# An antibody Fv against an HTH merR-type domain-containing protein

The target, an HTH merR-type domain-containing protein from Pseudomonadota: MPKIVDGKEFYLAHEVAKVAGISKQTLLRWITEKRVKDAAKRDRNGWRLFTEPEVEAISRFAQDGA

The starting antibody, numbered sequentially along each chain: VH: QVQLQESGPGLVKPSETLSLTCTVSGGSISSRLRFWGWIRQPPGKGLEWIGSIRPSGSANYNPSLKSRVTISVDTSKNQFSLKMNSMTAADTAVYYCARGDLGRDEDSGRPYMMPSDYWGQGTLVTVSS VL: QSALTQPPSVSGAPGQRVAISCTGSSADVGGLTDIHWYQQLPRTAPKLLIYGNEYRASGVPDRFSGSQSGTSASLVITGLQPEDEADYFCQSYDLRSREIVFGTGTKVTVL

The two are predicted to dock like this:
């Protein structure tokens, strides 16, 4: 479930992984390998804050047989 | 902020068809990351899922209700709807529309509706002669 | 088929800890996804508290926590407050039957 930050919805990495049907470890590996774009924004604790377009792109990549 | 609002009749006669509409504001019903669901709650009782639909029109229904339920989406109006045929007194309940997120099972890749994070306020539908 | 059983009621005094169980049948264990929790105040829509077994929804206080072990999940409320008096429902999804499954519901009473 996305969280609201400054009136906008953001997804945490574990939520993105769930949407894409992959483990969080796989998502982080794809980011490290630059197969998908990293989140542009992070929270105060350094956690990735993914926007809906970013989540949609990652989900699409996973479905296309990443 | 995304908001959902149910609309439709509060009174339905036995054997008639219930028709409810959920209007979504503050967000697009067409987002591929969403499911849109209908849940009902008889007075003083638990929650019962009726069905869910993706923006594509792909729907899943509670098997006990499937024979008389249709859920549809109208992207041009940013709405989704519920039709339930052959209403009886047992169908008297508060009806909720809700948004959920797309989830996928890691092993099978099967999509499913993750928890409803936005609910309408609910509308009481009474089935009475 | 799929069923999530909860105790009908639990109670506690202000400041105390209460726990609510949510148990799937052994026949359902392999088909159910994560457990989610809702709070329903009188005459209002359910409100998401916990999703994905353990994650708090936005705005939910730290005194609410969730966990899952085996066939069972638990919602714990520490530091119980009068406003926590409500009905609580767990929810999961059965991948085999393609159904959203709600728990039987638990009334929390604050003494």

All structures and binding changes here came from a model's predictions of each variant's interface, not from measurements.

## The middle of CDR-H3

The first design made the heavy-chain swap Glu106→Trp, where glutamate had rested against the target's Gly21, Ile22 and Ser23. It was predicted to bind worse. The model could not place the antibody reliably, perhaps because the indole was too bulky for this loop.

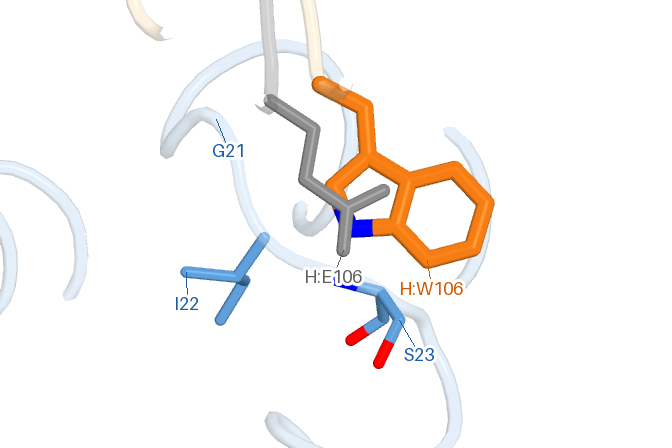
Heavy-chain Glu106→Trp beside target Gly21, Ile22 and Ser23, with the old side chain gray, the new one orange and the target's residues blue. These views use one predicted model apiece and draw its polar contacts as dashes; only those that persist from model to model count as bonds in the text.

Heavy-chain Tyr112→Trp enlarged a ring that had only grazed target Lys18. The calculation strongly disfavored it and gave no dependable arrangement. So faint a contact did not explain the loss; tyrosine may have supported the loop's shape.

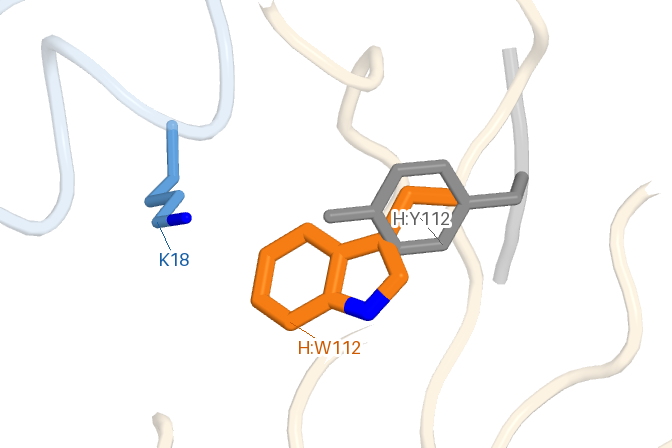
Heavy-chain Tyr112→Trp near target Lys18.

## CDR-H1 and its CDR-H3 neighbors

In CDR-H1, heavy-chain Leu33→Arg replaced a side chain nestled among target Tyr11, Glu52, Val55 and Glu56. This was predicted to weaken binding greatly, and the docking became uncertain. Despite the nearby acids, a long, charged residue probably fitted poorly against the tyrosine and valine.

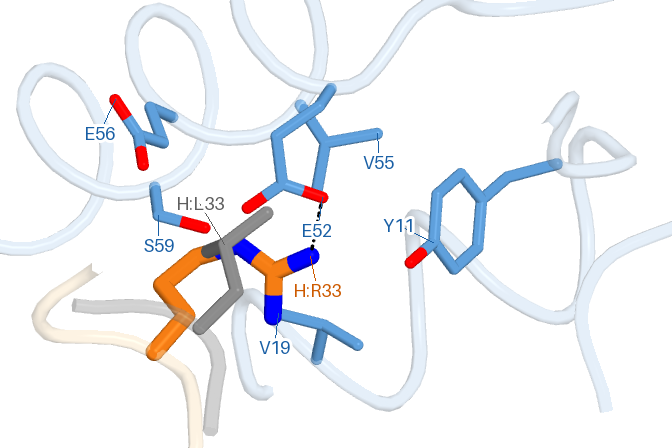
Heavy-chain Leu33→Arg with target Tyr11, Glu52, Val55 and Glu56.

Next door, heavy-chain Arg32→Ser removed a positive charge close to target Arg60. Predicted binding was essentially unchanged, so the starting antibody remained the baseline. Serine just brushed target Glu56, and the apparent repulsion had presumably cost little.

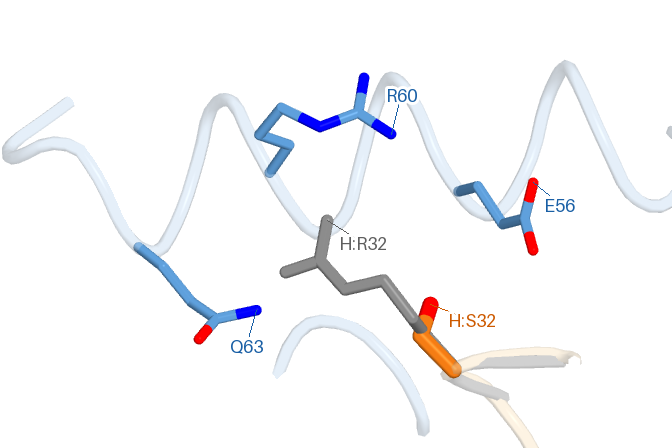
Heavy-chain Arg32→Ser near target Glu56, Arg60 and Gln63.

Heavy-chain Ser31→Gln lengthened a residue that had hydrogen-bonded to target Glu52. The design was predicted to bind much worse, with no trustworthy placement. Glutamine can also donate hydrogen bonds, but its reach may have been too long for this gap.

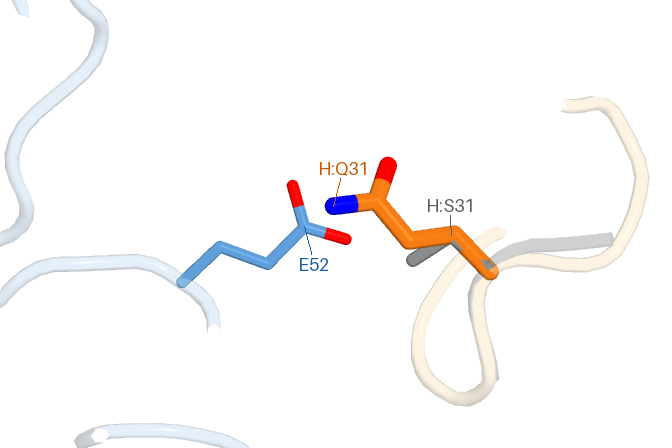
Heavy-chain Ser31→Gln, overlaid on the baseline pose, with target Glu52.

Back in CDR-H3, heavy-chain Gly103→Asp added a side chain where glycine had lightly met target Lys18 and Val19. It was expected to hurt badly. The binding mode was unresolved; the loop may have needed glycine's small size or backbone freedom.

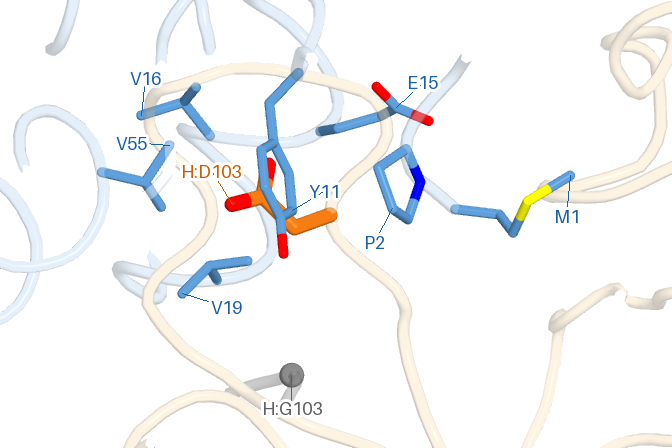
Heavy-chain Gly103→Asp, overlaid on the baseline pose, near target Glu15, Val16 and Val19.

Heavy-chain Leu102→Asp changed a residue lying against target Val19. Binding was predicted to diminish sharply, and no convincing complex emerged. A carboxylate pressed against valine would give up water without gaining a polar partner, a plausible cause.

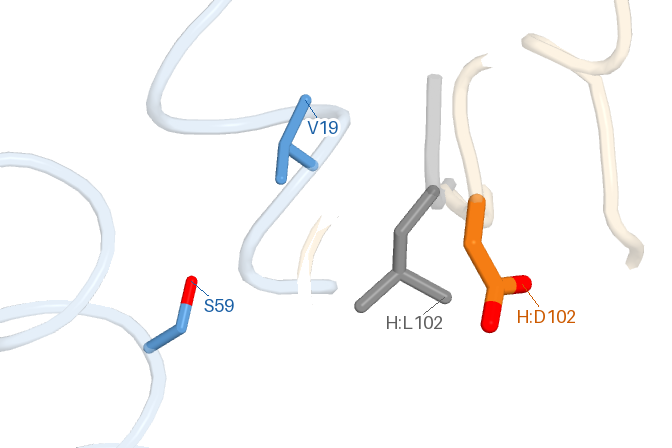
Heavy-chain Leu102→Asp with target Val19 and Ser59.

With heavy-chain Leu33→Tyr, an aromatic ring replaced the leucine among target Tyr11, Glu52, Val55 and Glu56. This design was predicted to bind far worse and could not be docked with confidence. Together with the arginine result, that suggested little room for anything larger than leucine.

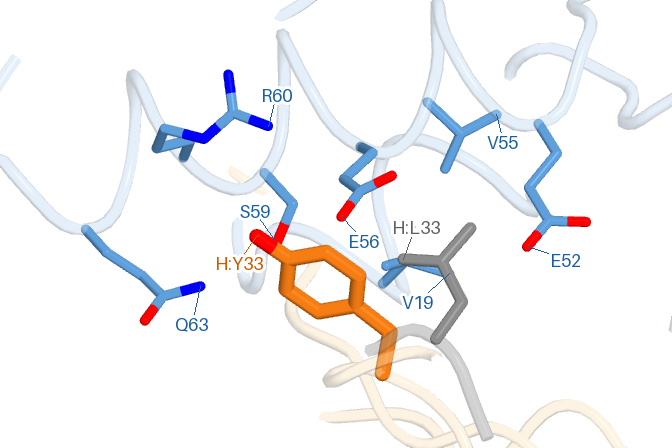
Heavy-chain Leu33→Tyr, overlaid on the baseline pose, near target Glu52, Val55 and Glu56.

Heavy-chain Arg34→His altered a residue that had formed salt bridges with target Glu9 and Glu52 and a hydrogen bond with target Tyr11. The swap was predicted to weaken binding, leaving the orientation in doubt. Histidine, shorter and mostly neutral, probably could not span those partners.

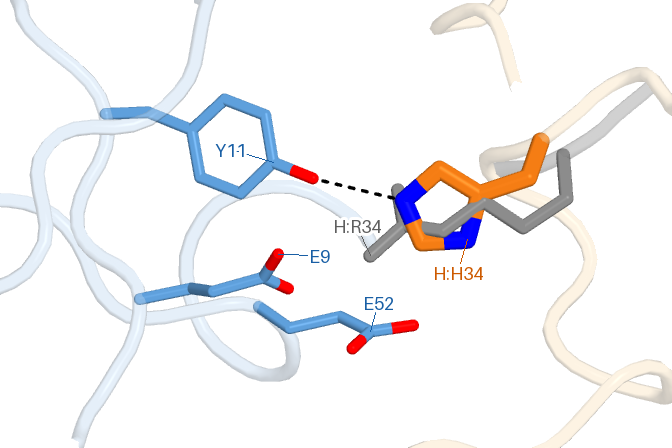
Heavy-chain Arg34→His with target Glu9, Tyr11 and Glu52.

In CDR-H3, heavy-chain Arg99→His replaced the other arginine paired with target Glu9. It was heavily disfavored by the calculation, which settled on no reliable structure. That glutamate seemed to need a long, positive partner here too.

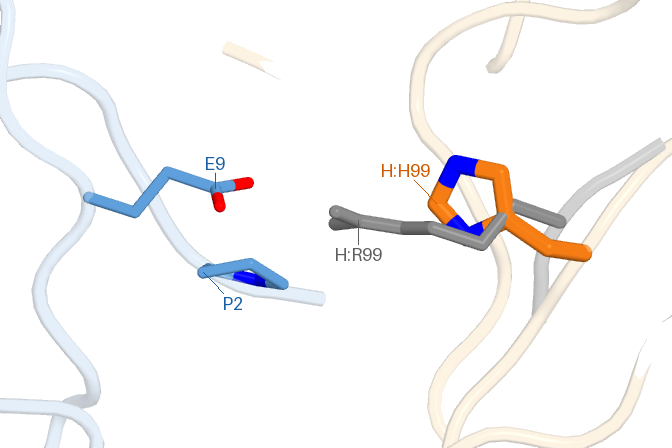
Heavy-chain Arg99→His, overlaid on the baseline pose, with target Pro2 and Glu9.

## Around the target's Met1, Tyr11 and Val19

Heavy-chain Pro115→Glu changed a CDR-H3 residue with no consistent target contact. It was predicted to boost binding greatly and became the baseline. Glutamate hydrogen-bonded to the backbone of target Met1, although it also sat near the like-charged target Glu15. The new bond probably outweighed that repulsion, and removing proline may also have relaxed the loop.

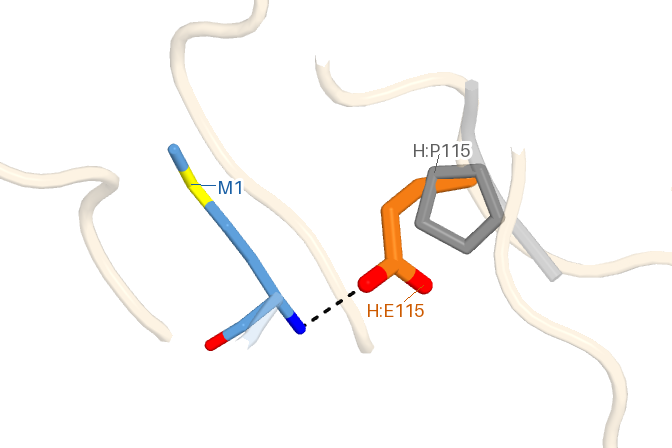
Heavy-chain Pro115→Glu beside target Met1.

The next design combined heavy-chain Asp101→Leu + Glu106→Ile. The aspartate had skimmed target Met1 and Pro2, while the glutamate had lain against target Gly21 and Ile22. The pair was predicted to strengthen binding, and both swaps joined the baseline. Leucine now met target Val19, and isoleucine kept the glutamate's contacts. Trading acids for nonpolar side chains plausibly suited these surfaces, but this design could not apportion the credit.

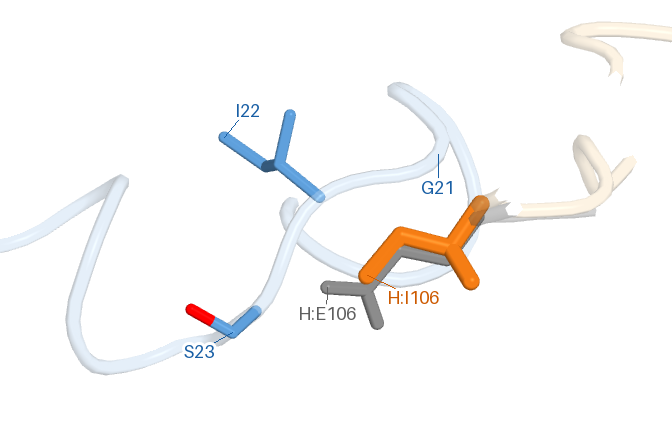
Heavy-chain Glu106→Ile with target Gly21, Ile22 and Ser23.

In the framework, light-chain Tyr51→Val shrank a residue that had covered target Met1, His14 and Glu15 and hydrogen-bonded to that methionine's backbone. The design was predicted to bind worse. Valine scarcely reached target Met1, and light-chain Ala57 lost its contact with the same residue. The ring's breadth and hydroxyl had probably both helped hold this end of the target.

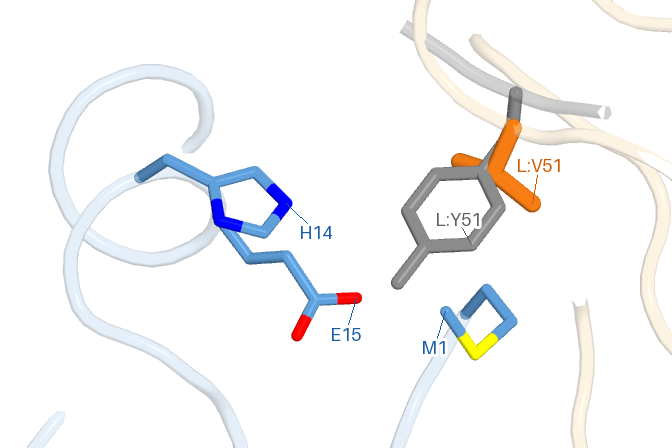
Light-chain Tyr51→Val with target Met1, His14 and Glu15.

Heavy-chain Arg34→Gly removed a side chain that, in this baseline, had a salt bridge to target Glu9 and a hydrogen bond to target Tyr11. This was expected to hurt. Glycine made no lasting contact, and heavy-chain Arg104 lost its hydrogen bond to target Gln63. Heavy-chain Arg99 and Leu101 picked up target Tyr11, and heavy-chain Asp117 met target Pro2, apparently without compensating. As with histidine, arginine's charge and reach seemed to be missed.

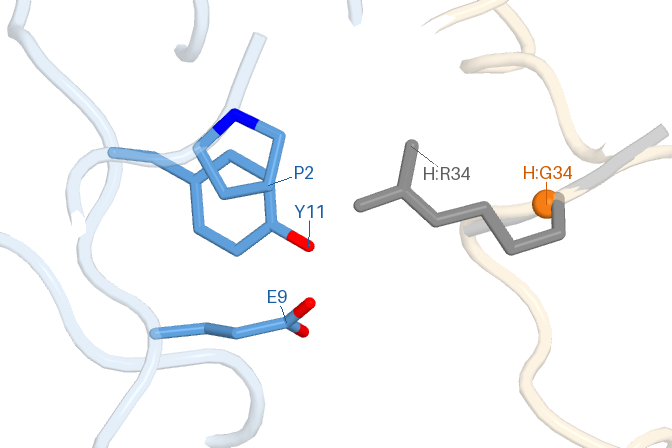
Heavy-chain Arg34→Gly near target Pro2, Glu9 and Tyr11.

Heavy-chain Asp117→Glu added a methylene to a CDR-H3 acid that had touched target Met1 and sat close to target Glu9. The calculation favored it, making this the new baseline. Glutamate contacted target Met1 and Pro2, hydrogen-bonded to target Tyr11 and no longer crowded target Glu9. Heavy-chain Arg34 regained its salt bridge to target Glu52 and, along with heavy-chain Leu101, settled against target Tyr11, which heavy-chain Leu33 released. The extra length likely let the carboxylate exchange a repulsive neighbor for a hydrogen-bond donor.

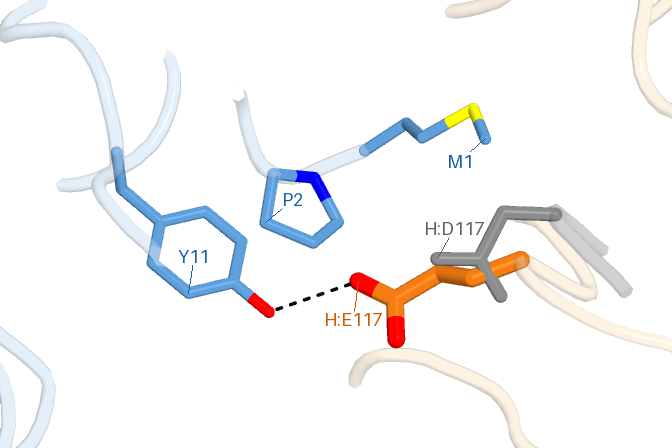
Heavy-chain Asp117→Glu with target Met1, Pro2 and Tyr11.

Heavy-chain Leu101→Val shortened the residue now spanning target Tyr11 and Val19. Binding was predicted to diminish. Valine held neither contact, and target Tyr11 also lost its packing with heavy-chain Arg34 and its hydrogen bond to heavy-chain Glu117. Light-chain Tyr51 gained a hydrogen bond to target Glu15, evidently too little to compensate. Nonpolar character alone seemed insufficient without leucine's length.

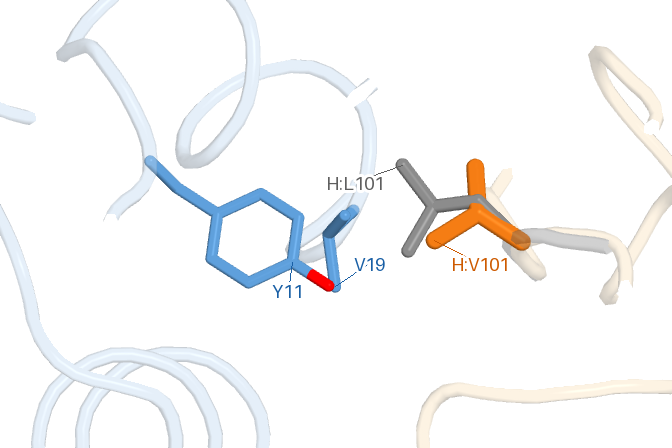
Heavy-chain Leu101→Val with target Tyr11 and Val19.

## CDR-H3 along the target's Lys18 to Ser23

Heavy-chain Ile106→Thr put a smaller, polar residue where isoleucine had lain along target Gly21, Ile22 and Ser23. The design was predicted to bind about as well, and isoleucine stayed. Threonine only grazed target Gly21 and Ile22, so close packing here seemed to matter little, although tryptophan's bulk had been disfavored.

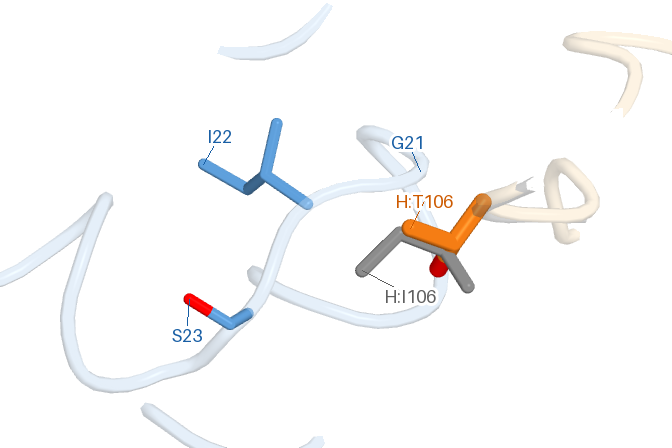
Heavy-chain Ile106→Thr with target Gly21, Ile22 and Ser23.

Heavy-chain Arg104→Lys changed a residue that had made a backbone-to-backbone hydrogen bond with target Lys18 and had both touched and hydrogen-bonded to target Gln63. The calculation showed no clear preference, and the baseline kept arginine. Lysine preserved both hydrogen bonds and leaned against target Ala20, which probably explained the tie.

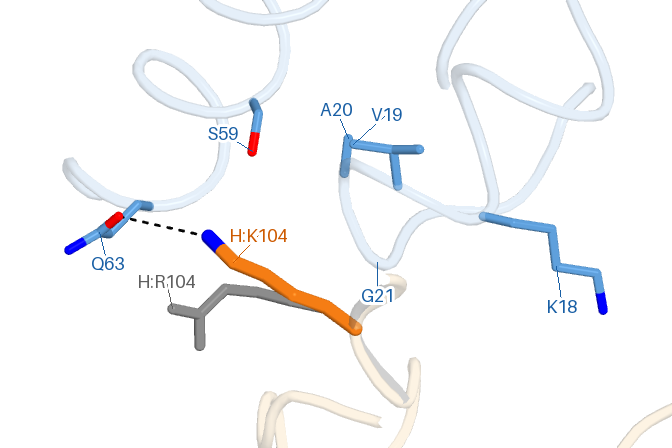
Heavy-chain Arg104→Lys with target Lys18, Ala20 and Gln63.

## The whole interface

The best design carried heavy-chain Asp101→Leu + Glu106→Ile + Pro115→Glu + Asp117→Glu. It had a confidently modelled interface and was predicted to bind far better than the starting antibody.

Its sequence: VH: QVQLQESGPGLVKPSETLSLTCTVSGGSISSRLRFWGWIRQPPGKGLEWIGSIRPSGSANYNPSLKSRVTISVDTSKNQFSLKMNSMTAADTAVYYCARGLLGRDIDSGRPYMMESEYWGQGTLVTVSS VL: QSALTQPPSVSGAPGQRVAISCTGSSADVGGLTDIHWYQQLPRTAPKLLIYGNEYRASGVPDRFSGSQSGTSASLVITGLQPEDEADYFCQSYDLRSREIVFGTGTKVTVL

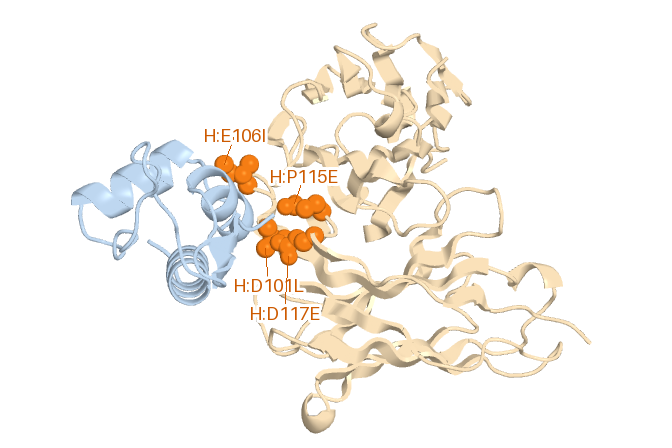
The final complex, with the target pale blue, the antibody pale orange and the side chains that differ from the start as orange spheres.

Against this target, the predictions favored long, positive side chains facing its Glu9 and Glu52, supplied by heavy-chain Arg34 and Arg99, with a small hydrogen-bonding residue at heavy-chain 31. They favored leucine at heavy-chain 33, against the target's Val55 helix, and at heavy-chain 101 and 102, near its Val19. Around the target's Met1 and Tyr11, they preferred glutamates at heavy-chain 115 and 117 and a broad tyrosine at light-chain 51. Light-chain Asp34 paired with target Lys18 in the model but was never varied.

Heavy-chain 32, 104 and 106 each tolerated a substitution. The calculations argued against bulkier residues at heavy-chain 31, 33, 106 and 112, aspartate at heavy-chain 102 or 103, and shortening the side chains that reached the target's Met1, Glu9 and Tyr11.